# A nanobody against bacterial carbonic anhydrase

A histidine on a loop of this bacterial carbonic anhydrase offers a binder both a flat ring to pack against and nitrogens for hydrogen bonding. A methionine, a glycine and two glutamates follow it, and strands bearing a mix of nonpolar and polar side chains make up much of the remaining site.

Target: MMLSCTNSVRALRGALLSSLLLAANAYAADDAHWGYDQTVSPEHWGELPGDAICAQGVAQSPIALVTAGAAHPQLEVPRFHYATSRVRMLNTGHTVQFTYDNGSTVRVGGNEYKLAQFHFHTPSEHTKDGVEYPLELHLVHTDANGTPALVVGVLIEEGAVNAALFTAFRHLPRHMGEESSPAGALINASALLPHDKAFFQYAGSLTTPPCTQGLQWYVLKQPIQMSDAQIAAFERLPHLNPNNRPLQPLNGRTVSVHSGR

Starting nanobody: QVQLQESGGGLVQAGGSLRLSCAASGIISSPNVMAWYRQTPGKQRERIAIIYIDGPTEYVDSVKGRFTISRDDAKNTMYLQMNSLIPEDTAVYYCNLRQIKWLGVEEFWGRGTQVTVSS

Residues are numbered sequentially along each chain, not by an antibody scheme. The nanobody's CDR2 lies against that histidine, H175 of the target, while CDR3 reaches across the strands. Every mutation is made in the nanobody and compared with the current lead, the best design so far. All structures and outcomes here are model predictions, untested by experiment.

## CDR3 against the strands

The L103R mutant is predicted to be a far worse binder than the starting design, our first lead. In CDR3, L103 packs against T99, A116 and Q117 of the target. With arginine, no reliable pose emerges. A long, charged side chain probably suits this small, uncharged patch poorly.

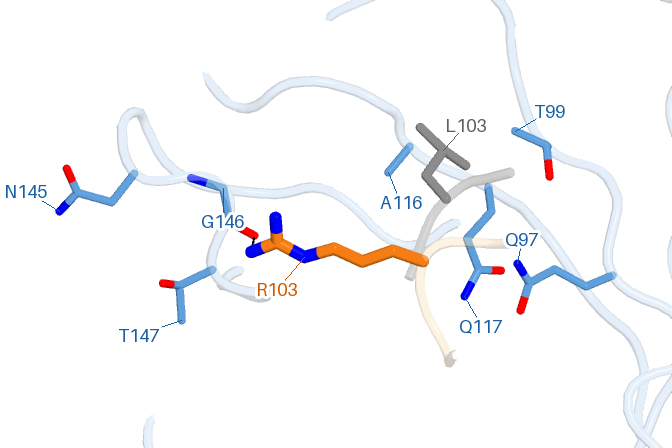
L103R near target Q97, T99, A116 and Q117, with the old side chain gray, the new one orange and target residues blue. These views use one predicted model apiece and draw its polar contacts as dashes; the text counts only contacts that most of the models share.

Consider V105K: predicted affinity falls sharply. V105, also in CDR3, rests on the target's L90 and E179. Lysine could in principle pair with the glutamate, yet the complex cannot be modelled with confidence. A nearby opposite charge seems not to make up for losing valine's compact fit.

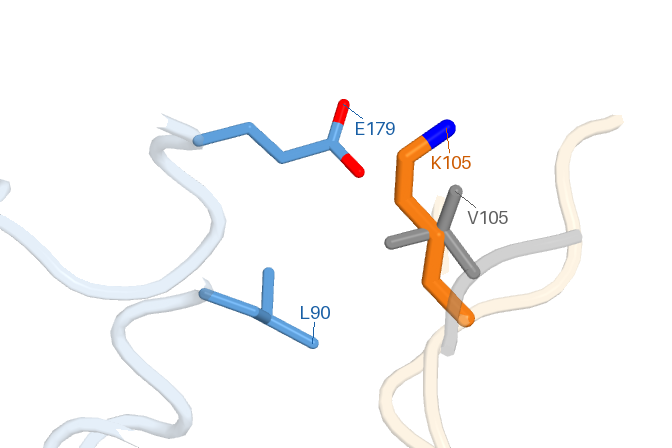
V105K beside target L90 and E179.

With L103Y, the nanobody is expected to bind much less tightly. Tyrosine is uncharged, but it too leaves the pose uncertain. Since arginine and tyrosine are both larger than leucine, room at the target's T99, A116 and Q117 may be the shared problem. L103 stays.

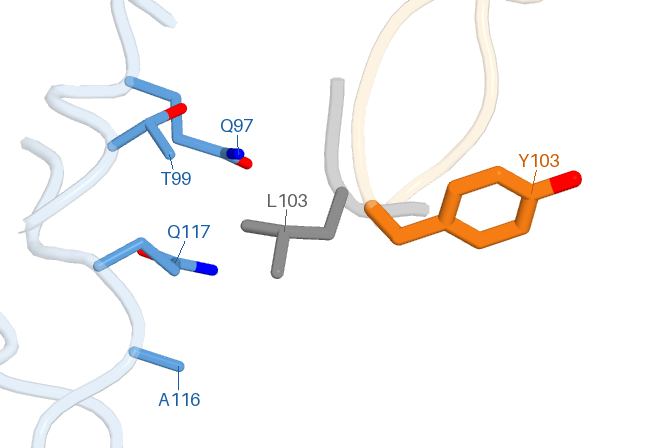
L103Y with target Q97, T99, A116 and Q117.

## Around the target's H175, M176 and G177

Relative to the current lead, Y52I makes the nanobody a poorer predicted binder. The CDR2 tyrosine packs on the target's H175 and E178, whereas isoleucine meets M176, and the pose shifts. Binder V33 moves from target G177 to M176, binder R47 forms a salt bridge with target E178, and binder R98 hydrogen-bonds to the G177 backbone. Meanwhile, binder I53 and P56 lose their packing on M176 and H175, respectively. The new polar contacts apparently do not repay the loss of the ring and the CDR2 packing around it.

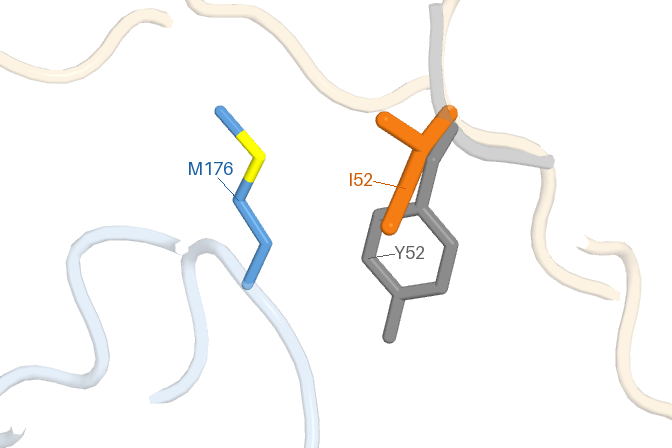
Y52I near target M176, with the old binder overlaid on the new pose.

D54I produces much looser binding in the model. Here the CDR2 aspartate only grazes the target's H175 and M176, yet isoleucine yields no dependable pose. So light a contact does not explain the loss, though the aspartate may help shape the CDR2 turn.

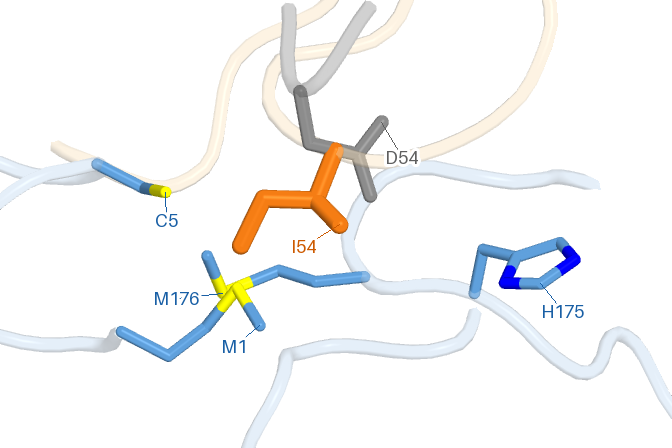
D54I near target H175 and M176.

In predicted binding, the I100Y mutant is severely impaired. I100 of CDR3 sits on the target's L90, T92 and G177, and tyrosine leaves no well-defined complex. A branched aliphatic side chain plausibly nestles here where a long, rigid ring cannot. The starting design remains the lead.

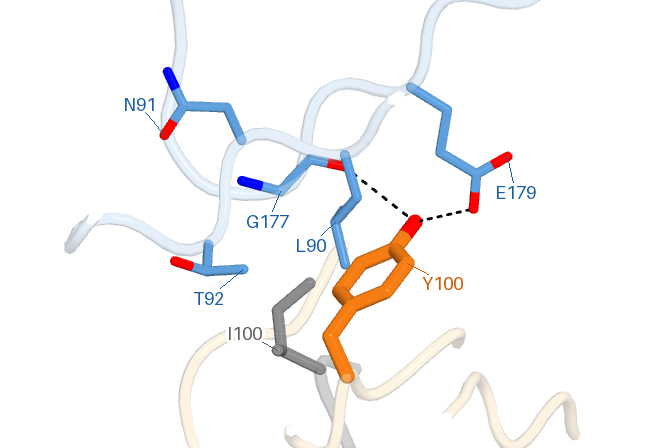
I100Y among target L90, N91, T92, G177 and E179.

The P56G mutant is predicted to bind the target better than the current lead. Proline in CDR2 packs on the target's H175, which glycine only brushes. The pose shifts, however, and binder D54 now both packs on H175 and hydrogen-bonds to it. Removing the proline ring probably gives the turn the room or flexibility to bring the aspartate into place. P56G is carried forward.

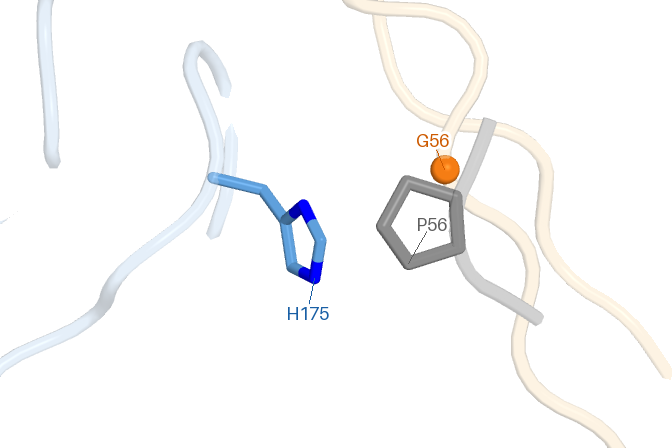
P56G beside target H175.

Now consider G56L, which lowers predicted affinity greatly. Leucine restores packing on the target's H175, but the pose moves and binder D54 loses both its hydrogen bond and its packing there. Proline and leucine each lean on the histidine and each fares worse than glycine, suggesting that a side chain here competes with a more useful contact. G56 stays.

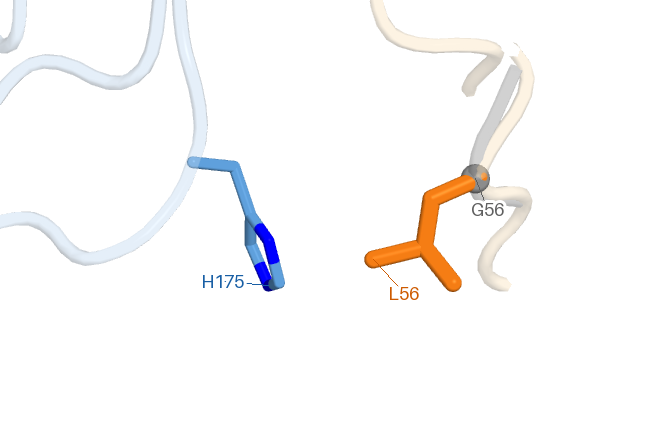
G56L beside target H175, with the old binder overlaid on the new pose.

## CDR1 and the L90 patch

With P31S, the nanobody is expected to bind more tightly. The CDR1 proline packs on the target's M176, while serine instead hydrogen-bonds to the target's D31. A small hydroxyl is a natural partner for a carboxylate, and this exchange may account for the gain. The lead becomes P31S/P56G.

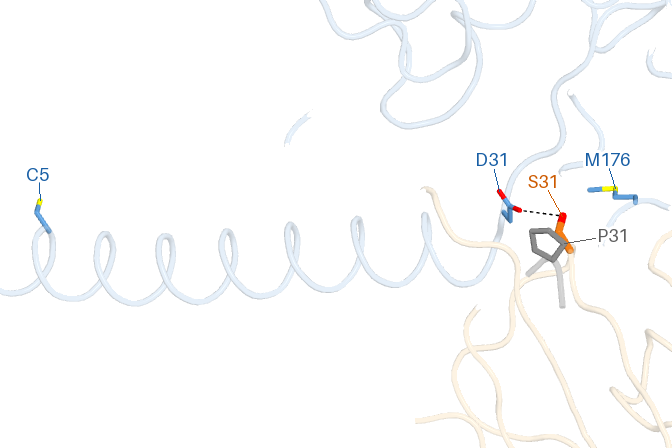
P31S with target C5, D31 and M176.

Relative to that lead, V105L makes the nanobody a much poorer predicted binder. Leucine still packs on the target's L90 and E179, but the pose shifts, and a backbone hydrogen bond that the lead makes from binder G104 to target Q97 disappears. Like lysine, leucine is longer than valine and unbranched at the beta carbon, so this CDR3 position seems to need valine's shape as well as its nonpolar surface.

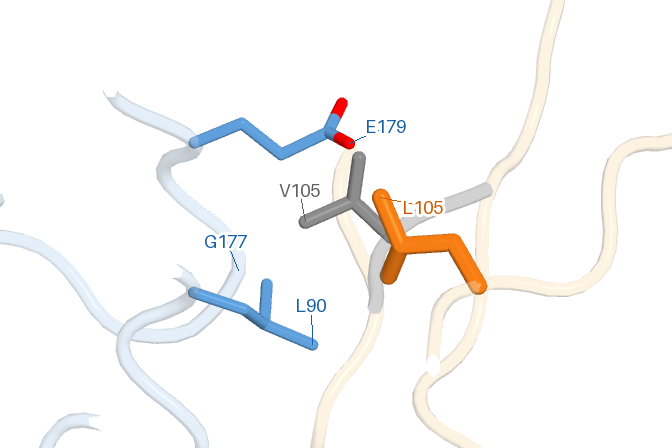
V105L with target L90, G177 and E179.

I27M produces about the same predicted binding as the current lead. Neither side chain at this CDR1 position keeps steady contact with the target, so exchanging one nonpolar residue for another plausibly matters little. It is not adopted.

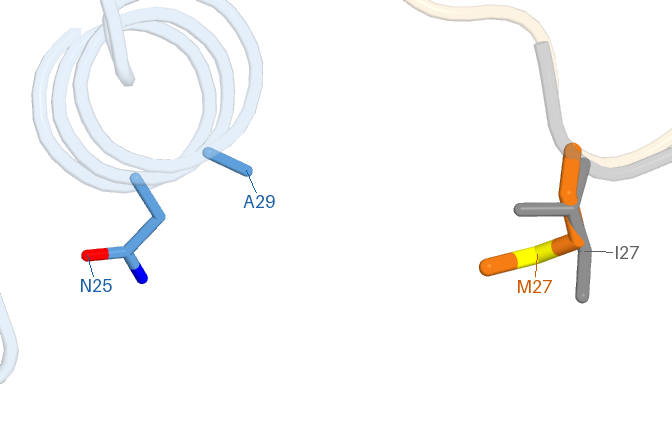
I27M near target N25 and A29.

In predicted binding, the S29F mutant is essentially unchanged. S29 in CDR1 hydrogen-bonds to the target's D31, whereas phenylalanine finds no lasting partner. The bond from binder G104 to target Q97 also goes. Both bonds appear dispensable here, which cautions against blaming the V105L result on the G104 bond alone. The lead keeps S29.

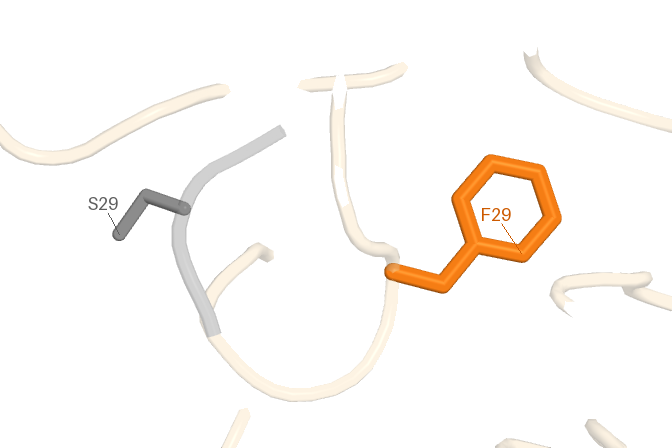
S29F, with the old binder overlaid on the new pose and no target residue close enough to draw.

## The CDR3 tip and the neighbouring loops

The L103W mutant is predicted to be a far worse binder than the current lead. Leucine's packing on the target's T99, A116 and Q117 gives way to glancing contact with Q97 and T99, and binder G104 again loses its bond to Q97. Tryptophan is larger but makes poorer contact. Together with arginine and tyrosine, it points to a size limit at this position.

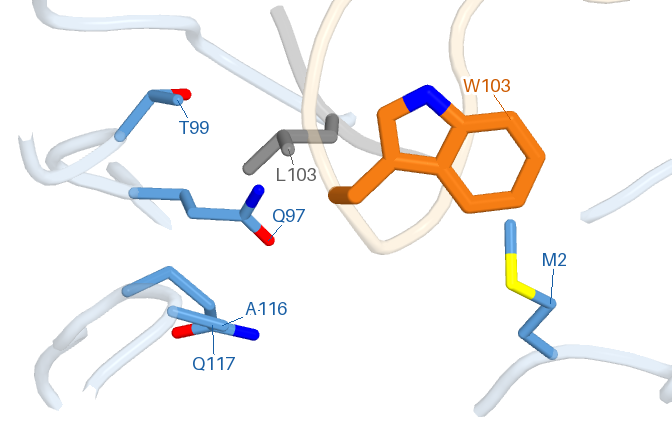
L103W with target Q97, T99, A116 and Q117.

Consider W102F: predicted affinity is lowered. In the lead, this CDR3 tryptophan spans the target's A116, V140, T142 and P148, and its backbone hydrogen-bonds to Q97. Phenylalanine keeps Q97, V140 and P148, adds a backbone bond to Q117 and packing on L206, but gives up A116 and T142.

Other binder residues adjust. Y52 gains target G177 as I100 loses it, and L103 trades target T99 and A116 for T142. The broader indole probably fills its site better and keeps the adjacent leucine seated, so W102 is retained.

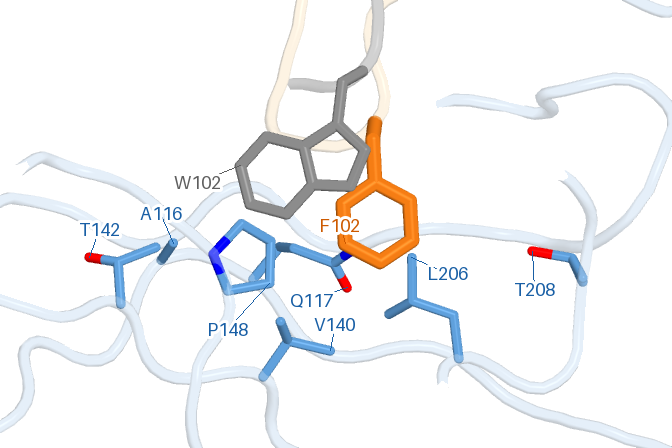
W102F among target A116, Q117, V140, T142, P148 and L206.

With D54S, the nanobody is expected to bind far less tightly. In the current lead, D54 packs on and hydrogen-bonds to the target's H175, but serine gives no trustworthy pose. Neither nonpolar isoleucine nor small, polar serine can stand in, which suggests that the carboxylate itself matters, whether for meeting the histidine or for shaping CDR2.

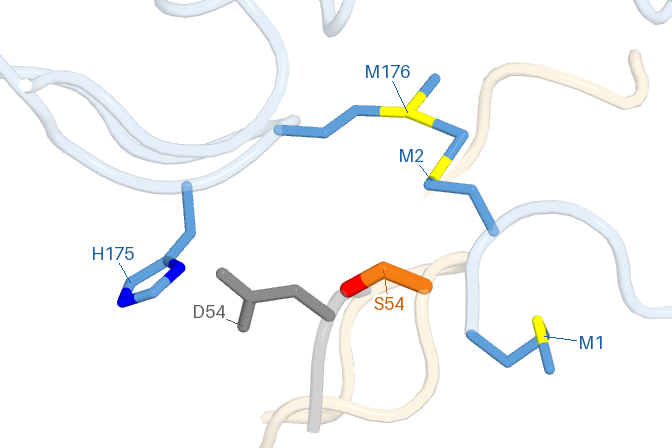
D54S near target H175 and M176.

Relative to the current lead, M34T makes the nanobody a better predicted binder. Neither residue at this CDR1 position has a steady target contact. The pose nevertheless shifts, with binder I53 gaining packing on the target's G177 as binder I100 loses it. The effect is presumably indirect, perhaps through how the loops are supported, and the contacts alone do not explain it. M34T is kept.

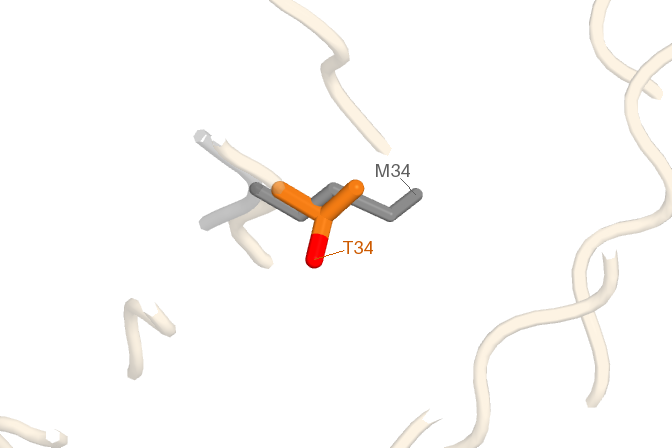
M34T, with no target residue close enough to draw.

## The assembled interface

The best design is P31S/M34T/P56G. It is predicted to bind far better than the starting nanobody, and its interface is modelled with confidence.

Final nanobody: QVQLQESGGGLVQAGGSLRLSCAASGIISSSNVTAWYRQTPGKQRERIAIIYIDGGTEYVDSVKGRFTISRDDAKNTMYLQMNSLIPEDTAVYYCNLRQIKWLGVEEFWGRGTQVTVSS

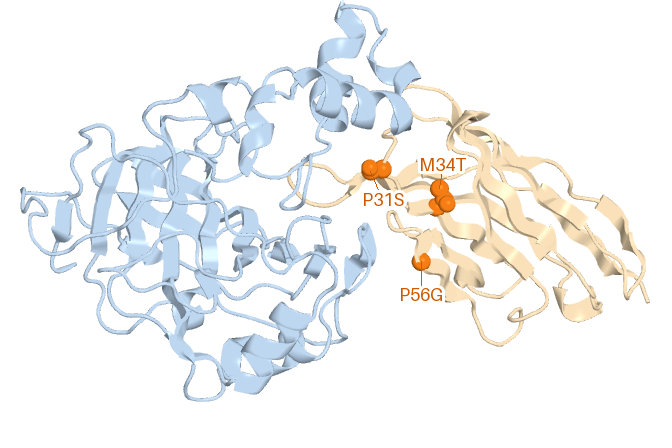
The final complex, with the target pale blue, the binder pale orange and the side chains that differ from the start as orange spheres.

## What this target wants

On the strands, the predictions favor closely fitted nonpolar side chains from CDR3. These are I100 on the target's L90 and T92, L103 on T99, A116 and Q117, and V105 on L90 and E179. W102 supplies a broad ring across the target's A116, V140, T142 and P148. The backbones of binder W102 and G104 bond to target Q97, and binder R98 forms a salt bridge with target E179.

Around the target's H175, the predictions favor an aromatic Y52, an aspartate at binder position 54 and a glycine at 56 that leaves it room. In the final model, binder I53 and D54 also hydrogen-bond to the target's M176 backbone, while binder V33 and I53 cover G177. Binder E58 lies near the like-charged target E178, a possible repulsion that no mutant examines.

In CDR1, serine at 31 and threonine at 34 are favored, although neither is among the final model's main contacts, and positions 27 and 29 tolerate the changes tried. The predictions argue against enlarging binder residues 100, 103 or 105, shrinking the rings at 52 or 102, replacing D54, or putting bulk back at 56.